Biochemist: The target is the iron-sulfur cluster repair di-iron protein from Bacillus: MKEMFTEQSIIGEIVTVFPKASDLLKTYKIDFCCGGNRPLGEALKERNLAAEEILEQLNYCISNLLIKQ

The starting binder is a nanobody, numbered sequentially: EVQLVESGGGLVRAGGSLRLSCAASLRTRNFLLQVLGWFRQDPGKEREFVAAISGFFGVTSYPDSVKGRFTISKDNARNAVYLQMNNLKPEDTAVYYCAVVRRLSGGGIRAAYWGQGTQVTVSS

Backbone model:
Amino acid sequence: MKEMFTEQSIIGEIVTVFPKASDLLKTYKIDFCCGGNRPLGEALKERNLAAEEILEQLNYCISNLLIKQ
Amino acid sequence: EVQLVESGGGLVRAGGSLRLSCAASLRTRNFLLQVLGWFRQDPGKEREFVAAISGFFGVTSYPDSVKGRFTISKDNARNAVYLQMNNLKPEDTAVYYCAVVRRLSGGGIRAAYWGQGTQVTVSS
């Protein structure tokens, strides 16, 4: 029914919904405070990071935390 | 190039334990960014998800059929994933596959890459 995160997801909103995502974003030097009002995919492209792998980490983890409800 | 090599399978009596190991060679992929796990398959049936662990966050998941009995773990230094199987039952008999796990657009979870498998047989 619901898609969790995509390349169009706003970085700041990802961290609001999934605070631990900030640890991953920091590791890959993605700004989520002052530069967080933009799509995740844009920041990943600037860093030459594979969006699919980053999204797999985020979506697998949030799904397992939420689906237990 | 992705290579997954399973080991540790065998024959064990009901109530017994086995520990499966998976050595992963992911080459151009970062092991920390992968979700790795185990699937199992009886002949003539669909693959059944057994366990997964995320590389970065270490989040694990299990279906109810194995929860409390099976434990997945990882060793990032060795690029390895393990499945500890306790209190084994005859219905756990299957070929067990180590896998890189992916979510599909539209939902669902599947194995994107998997090894040759290791047989686990649990006798009554």

Structural biologist: The structures are computed rather than measured, as is every judgment of whether binding rises, falls or holds.

Biochemist: In the binder's CDR2, F57 packs against target F18, K20, L24, Q57 and C61, while S61 hydrogen-bonds to target Y60 and N64. Is F57H with S61R a gain-of-affinity pair?

Structural biologist: No, predicted affinity drops sharply, and the mutant has no reliable pose. Polar histidine may suit that largely greasy patch poorly, or arginine may crowd its neighbors; the two can't be separated.

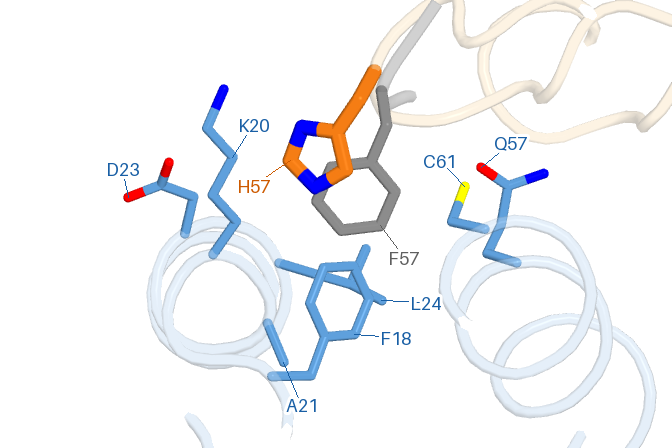
F57H overlaid on the earlier pose near target F18, K20, L24 and C61, with the old side chain gray, the new orange and the target blue. In every panel, a dashed line is a polar contact in that particular model; some don't hold up in repeat predictions, and the text doesn't count them.

Biochemist: Suppose we combine F57L with S54Q, whose serine rests against target Y60. What happens to binding?

Structural biologist: Predicted binding decreases greatly, again without a trustworthy pose. Leucine may underfill the ring's space, or glutamine may be too long. We keep the starting design.

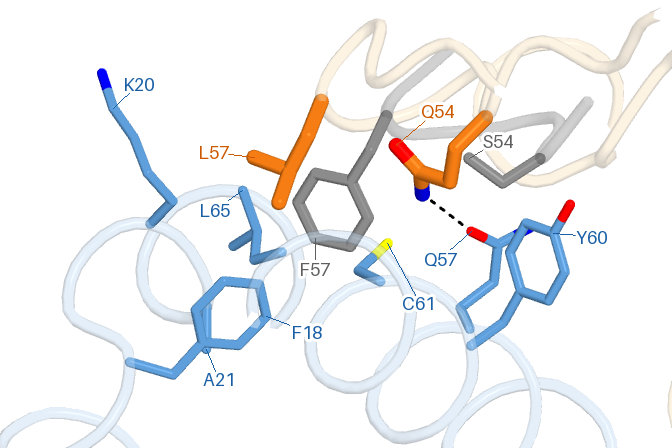
F57L and S54Q with target F18, K20, Q57, Y60 and C61.

Biochemist: Binder V35, in CDR1, also leans on target Y60. Rate V35L: helps, hurts or neutral?

Structural biologist: It helps in the prediction and becomes the incumbent. Leucine touches target E56 as well as Y60, so its longer reach probably fills spare room. Elsewhere, binder R103 gains a salt bridge to target E3 and G55 a backbone bond to Q57, while S61 loses its bond to N64.

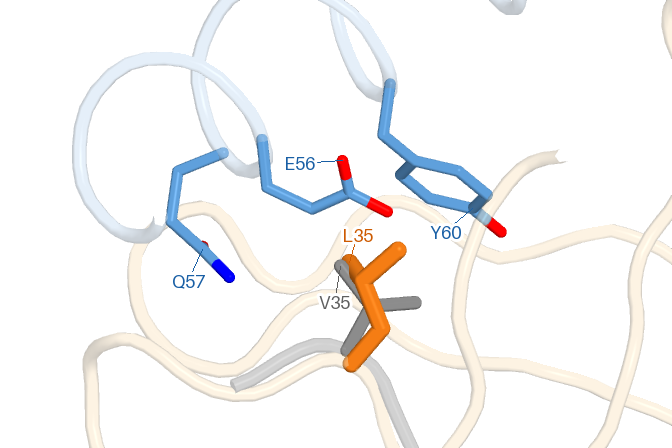
V35L beside target E56, Q57 and Y60.

Biochemist: Binder R102, in CDR3, now only grazes target E56. Does R102K strengthen the hold?

Structural biologist: No, modelled binding gets much weaker, and no convincing pose emerges. The charge is preserved and the contact was marginal, so the contacts don't explain it.

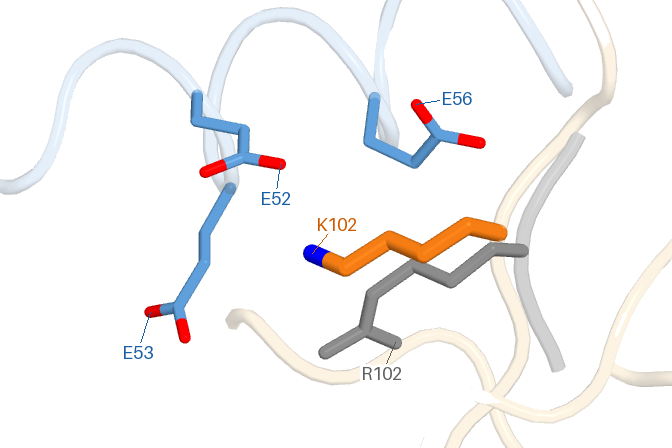
R102K near target E52, E53 and E56.

Biochemist: Besides pairing with target E3, binder R103 packs on N59 and Y60 and bonds to E56 through its backbone. Is R103H a gain-of-affinity substitution?

Structural biologist: No, predicted affinity is essentially unchanged. Histidine loses the salt bridge and N59, but keeps the backbone bond and packs against E56 and Y60. That suggests the salt bridge is dispensable.

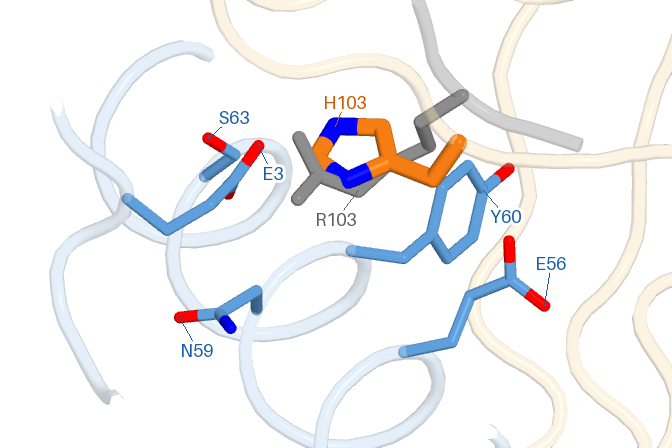
R103H among target E3, E56, N59 and Y60.

Biochemist: Binder G55, in CDR2, has that backbone bond to target Q57. What happens if we introduce G55T?

Structural biologist: Computed binding increases, giving a new incumbent. Threonine only brushes Q57, and binder L33 loses its backbone bond there, but binder A52 gains one to target Y60. Replacing flexible glycine may steady the loop.

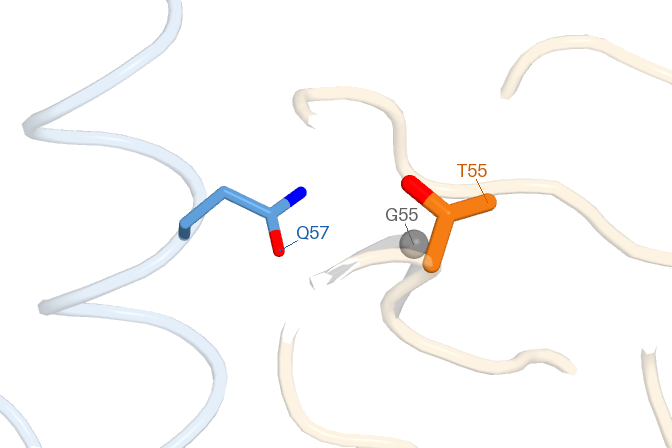
G55T beside target Q57.

Biochemist: In CDR3, R102 skims target E52 and E56, and I109 has no lasting contact. How do you rate R102K with I109L?

Structural biologist: The pair is predicted to help, and both carry forward. Lysine remains peripheral, while L109 packs against target Y60. That added packing is a plausible cause, but I109L has no solo mutant. The earlier setback with R102K evidently doesn't carry over to this context.

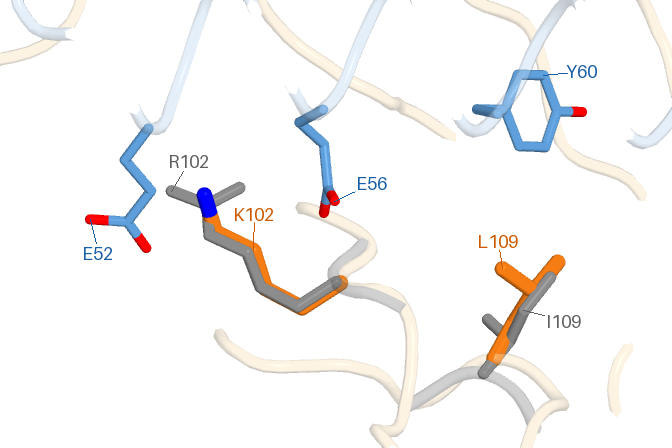
R102K and I109L with target E52, E56 and Y60.

Biochemist: Binder L35 lies against target E56 and Y60. Does L35I tighten the grip?

Structural biologist: No, predicted binding stays roughly where it is. Isoleucine keeps Y60 and trades E56 for Q57, so either isomer seems to supply enough nonpolar bulk. Leucine stays.

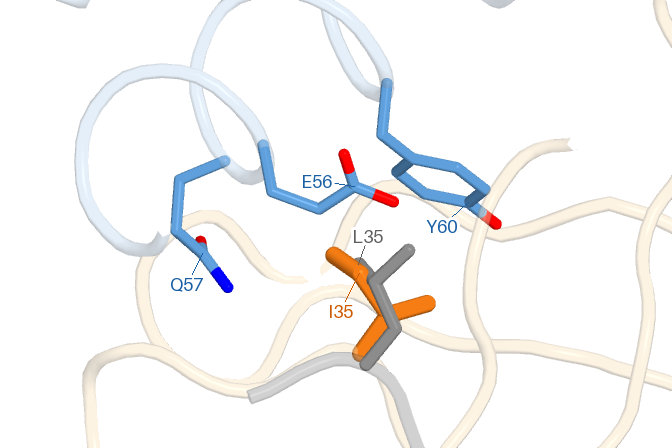
L35I against target E56, Q57 and Y60.

Biochemist: Binder A111, in CDR3, makes no consistent contact. Does A111G gain affinity?

Structural biologist: No, computed affinity is about the same. Glycine doesn't engage the target either. Polar contacts appear elsewhere, including a salt bridge from binder K102 to target E56, without evident benefit.

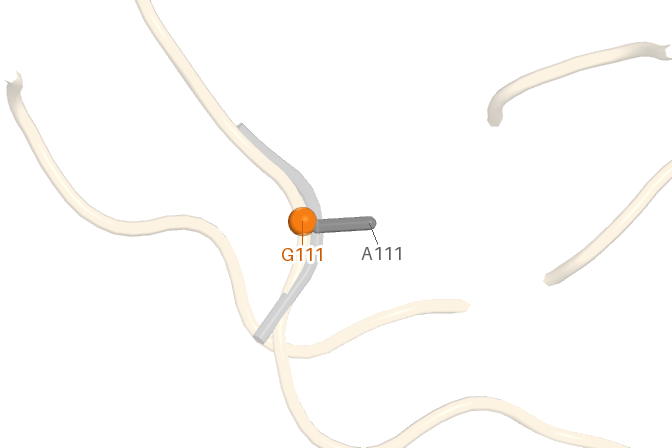
A111G, with no target residue close enough to draw.

Biochemist: Binder R29, in CDR1, starts out salt-bridged to target E53 but hardly reaches it in the incumbent. What follows from R29F?

Structural biologist: Predicted binding stays put. The ring finds no stable partner, and the arginine was probably contributing little by this stage.

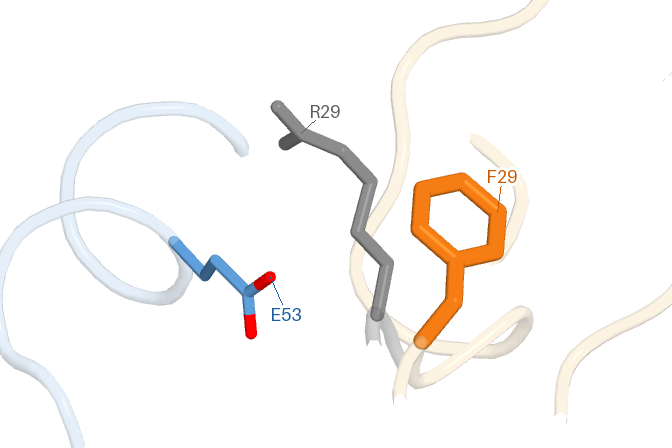
R29F near target E53.

Biochemist: Now pair R29F with V101A in CDR3, where valine just brushes target E56. Helps, hurts or neutral?

Structural biologist: Neutral, by prediction. F29 again has no steady contact, and alanine skims E56 as valine did. Both seem too peripheral to matter.

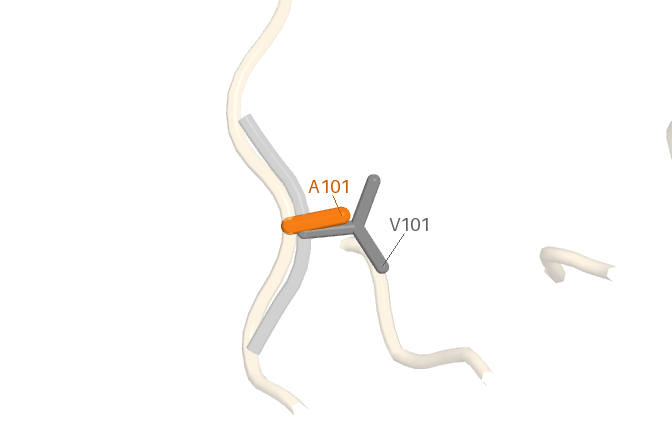
V101A, with no target residue near enough to show.

Biochemist: Binder S54 still rests on target Y60. Does S54D strengthen binding?

Structural biologist: No, modelled binding gets weaker. Aspartate hydrogen-bonds to target Q57 and packs against Q57, Y60 and C61, but binder F56 and F57 lose their contacts with Q57. A larger, charged group may be costly to bury here and may displace its neighbors. Crowding would also fit the earlier mutant containing S54Q.

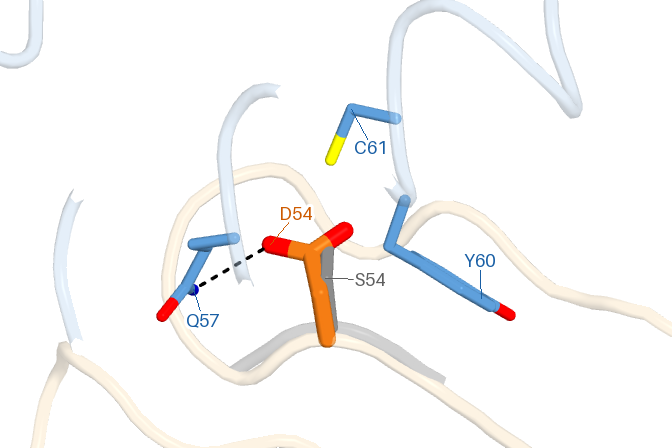
S54D among target Q57, Y60 and C61.

Biochemist: In CDR1, L33 packs against target Y28, E53 and I54, and its backbone again bonds to Q57. Is L33S a gain-of-affinity substitution?

Structural biologist: No, it greatly reduces predicted affinity. Serine hydrogen-bonds to E53 but gives up the packing and the backbone bond. New contacts from other binder residues to Q57 apparently can't replace a leucine nestled against tyrosine and isoleucine.

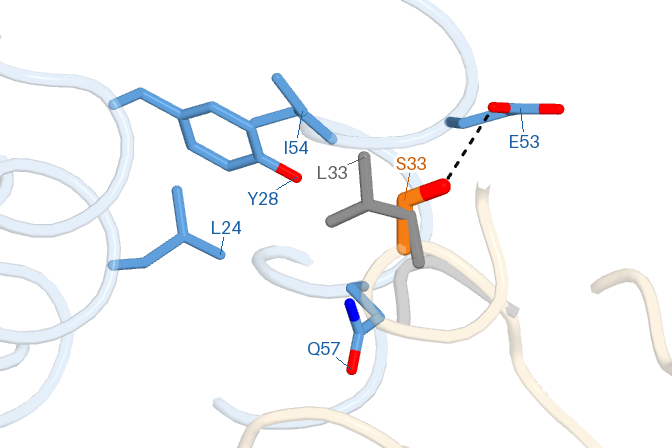
L33S with target L24, Y28, E53, I54 and Q57.

Biochemist: Binder S105, in CDR3, has no persistent partner. What happens with S105R?

Structural biologist: Computed binding holds level. Arginine merely grazes target M1, so it probably stays mostly in solvent.

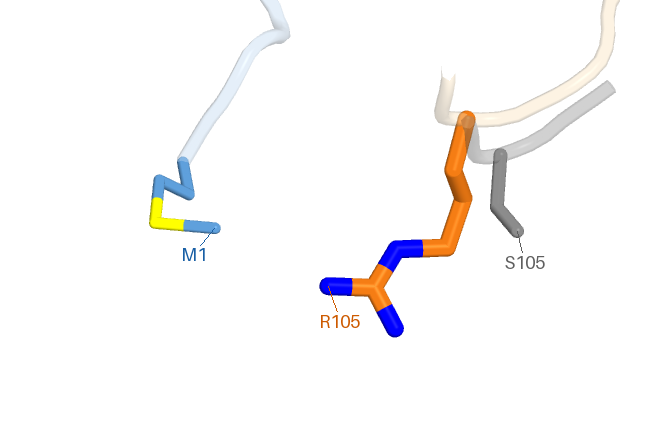
S105R near target M1.

Biochemist: Rate S105R together with A111G, both at sites lacking steady contact.

Structural biologist: Predicted to be neutral, like each alone. Neither new residue settles on the target. Binder V59 and S61 gain hydrogen bonds to target Y60 and N64, but these recur in other neutral mutants and seem to add little.

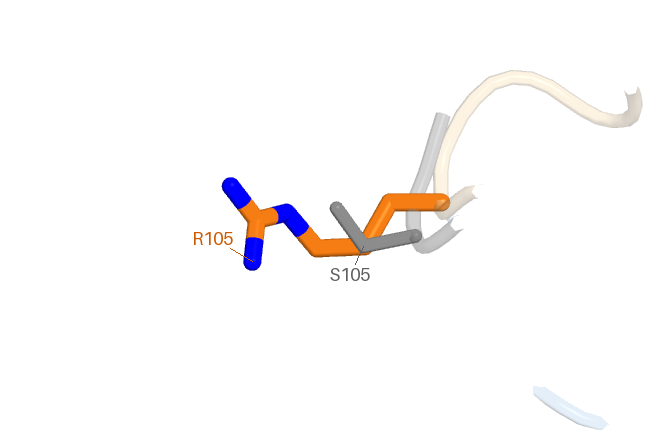
S105R, with no target residue within drawing range.

Biochemist: Does V101A alone, at that faint contact with target E56, strengthen the hold?

Structural biologist: No, expected binding barely moves. Alanine still only brushes E56, so valine's extra methyl groups appear unnecessary. The incumbent stands.

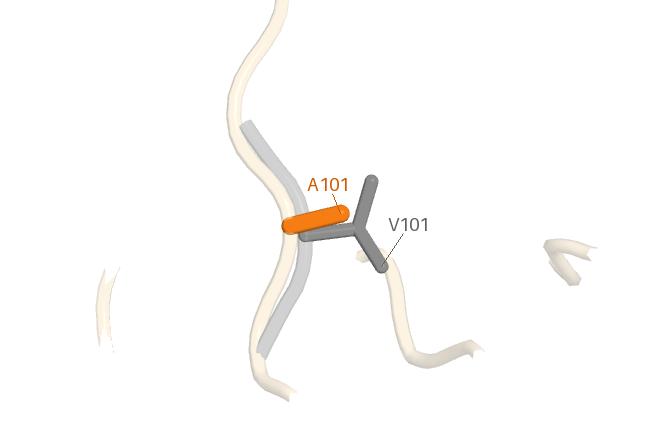
V101A, with no target residue close enough to appear.

Biochemist: Which design is best overall?

Structural biologist: The one carrying V35L, G55T, R102K and I109L. It is predicted to bind far better than the start, with moderate confidence in its interface: EVQLVESGGGLVRAGGSLRLSCAASLRTRNFLLQLLGWFRQDPGKEREFVAAISTFFGVTSYPDSVKGRFTISKDNARNAVYLQMNNLKPEDTAVYYCAVVKRLSGGGLRAAYWGQGTQVTVSS

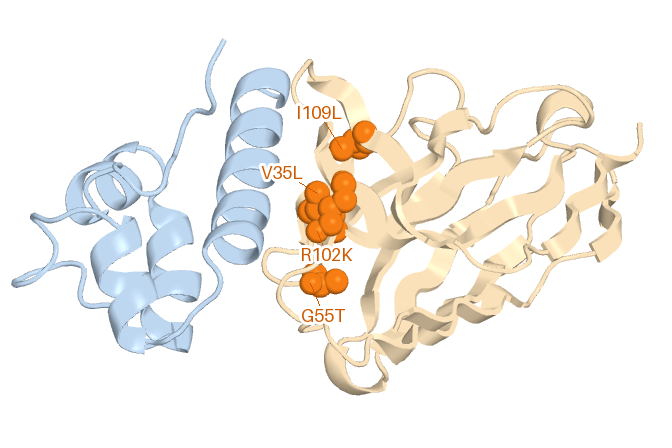
The final complex, with the target pale blue, the binder pale orange and the changed side chains as orange spheres.

Biochemist: So what does this target want from a binder?

Structural biologist: The predictions favor nonpolar packing on its helices. Binder L33 covers target Y28 and I54, and has the clearest support from a single mutation. Binder F56 lies on target D23, L24 and T27, and F57 fills the patch around F18, L24 and C61. Keeping both rings looks prudent, although F56 is never varied and F57 only in pairs.

Target Y60 is a hub, surrounded by binder S54, V59, R103 and L109, along with leucine or isoleucine at 35. Backbone bonds to target Q57 and Y60 complete the seat, and threonine is favored over glycine at binder 55. Arginine or histidine serves at 103, while binder 29, 101, 105 and 111 tolerate the changes tried.

The predictions argue against a small polar residue at binder 33, a bulkier or charged one at 54, and assuming that a conservative swap such as R102K is safe in every context. Extra hydrogen bonds alone are a poor guide to predicted binding here, especially when they come at the expense of packing.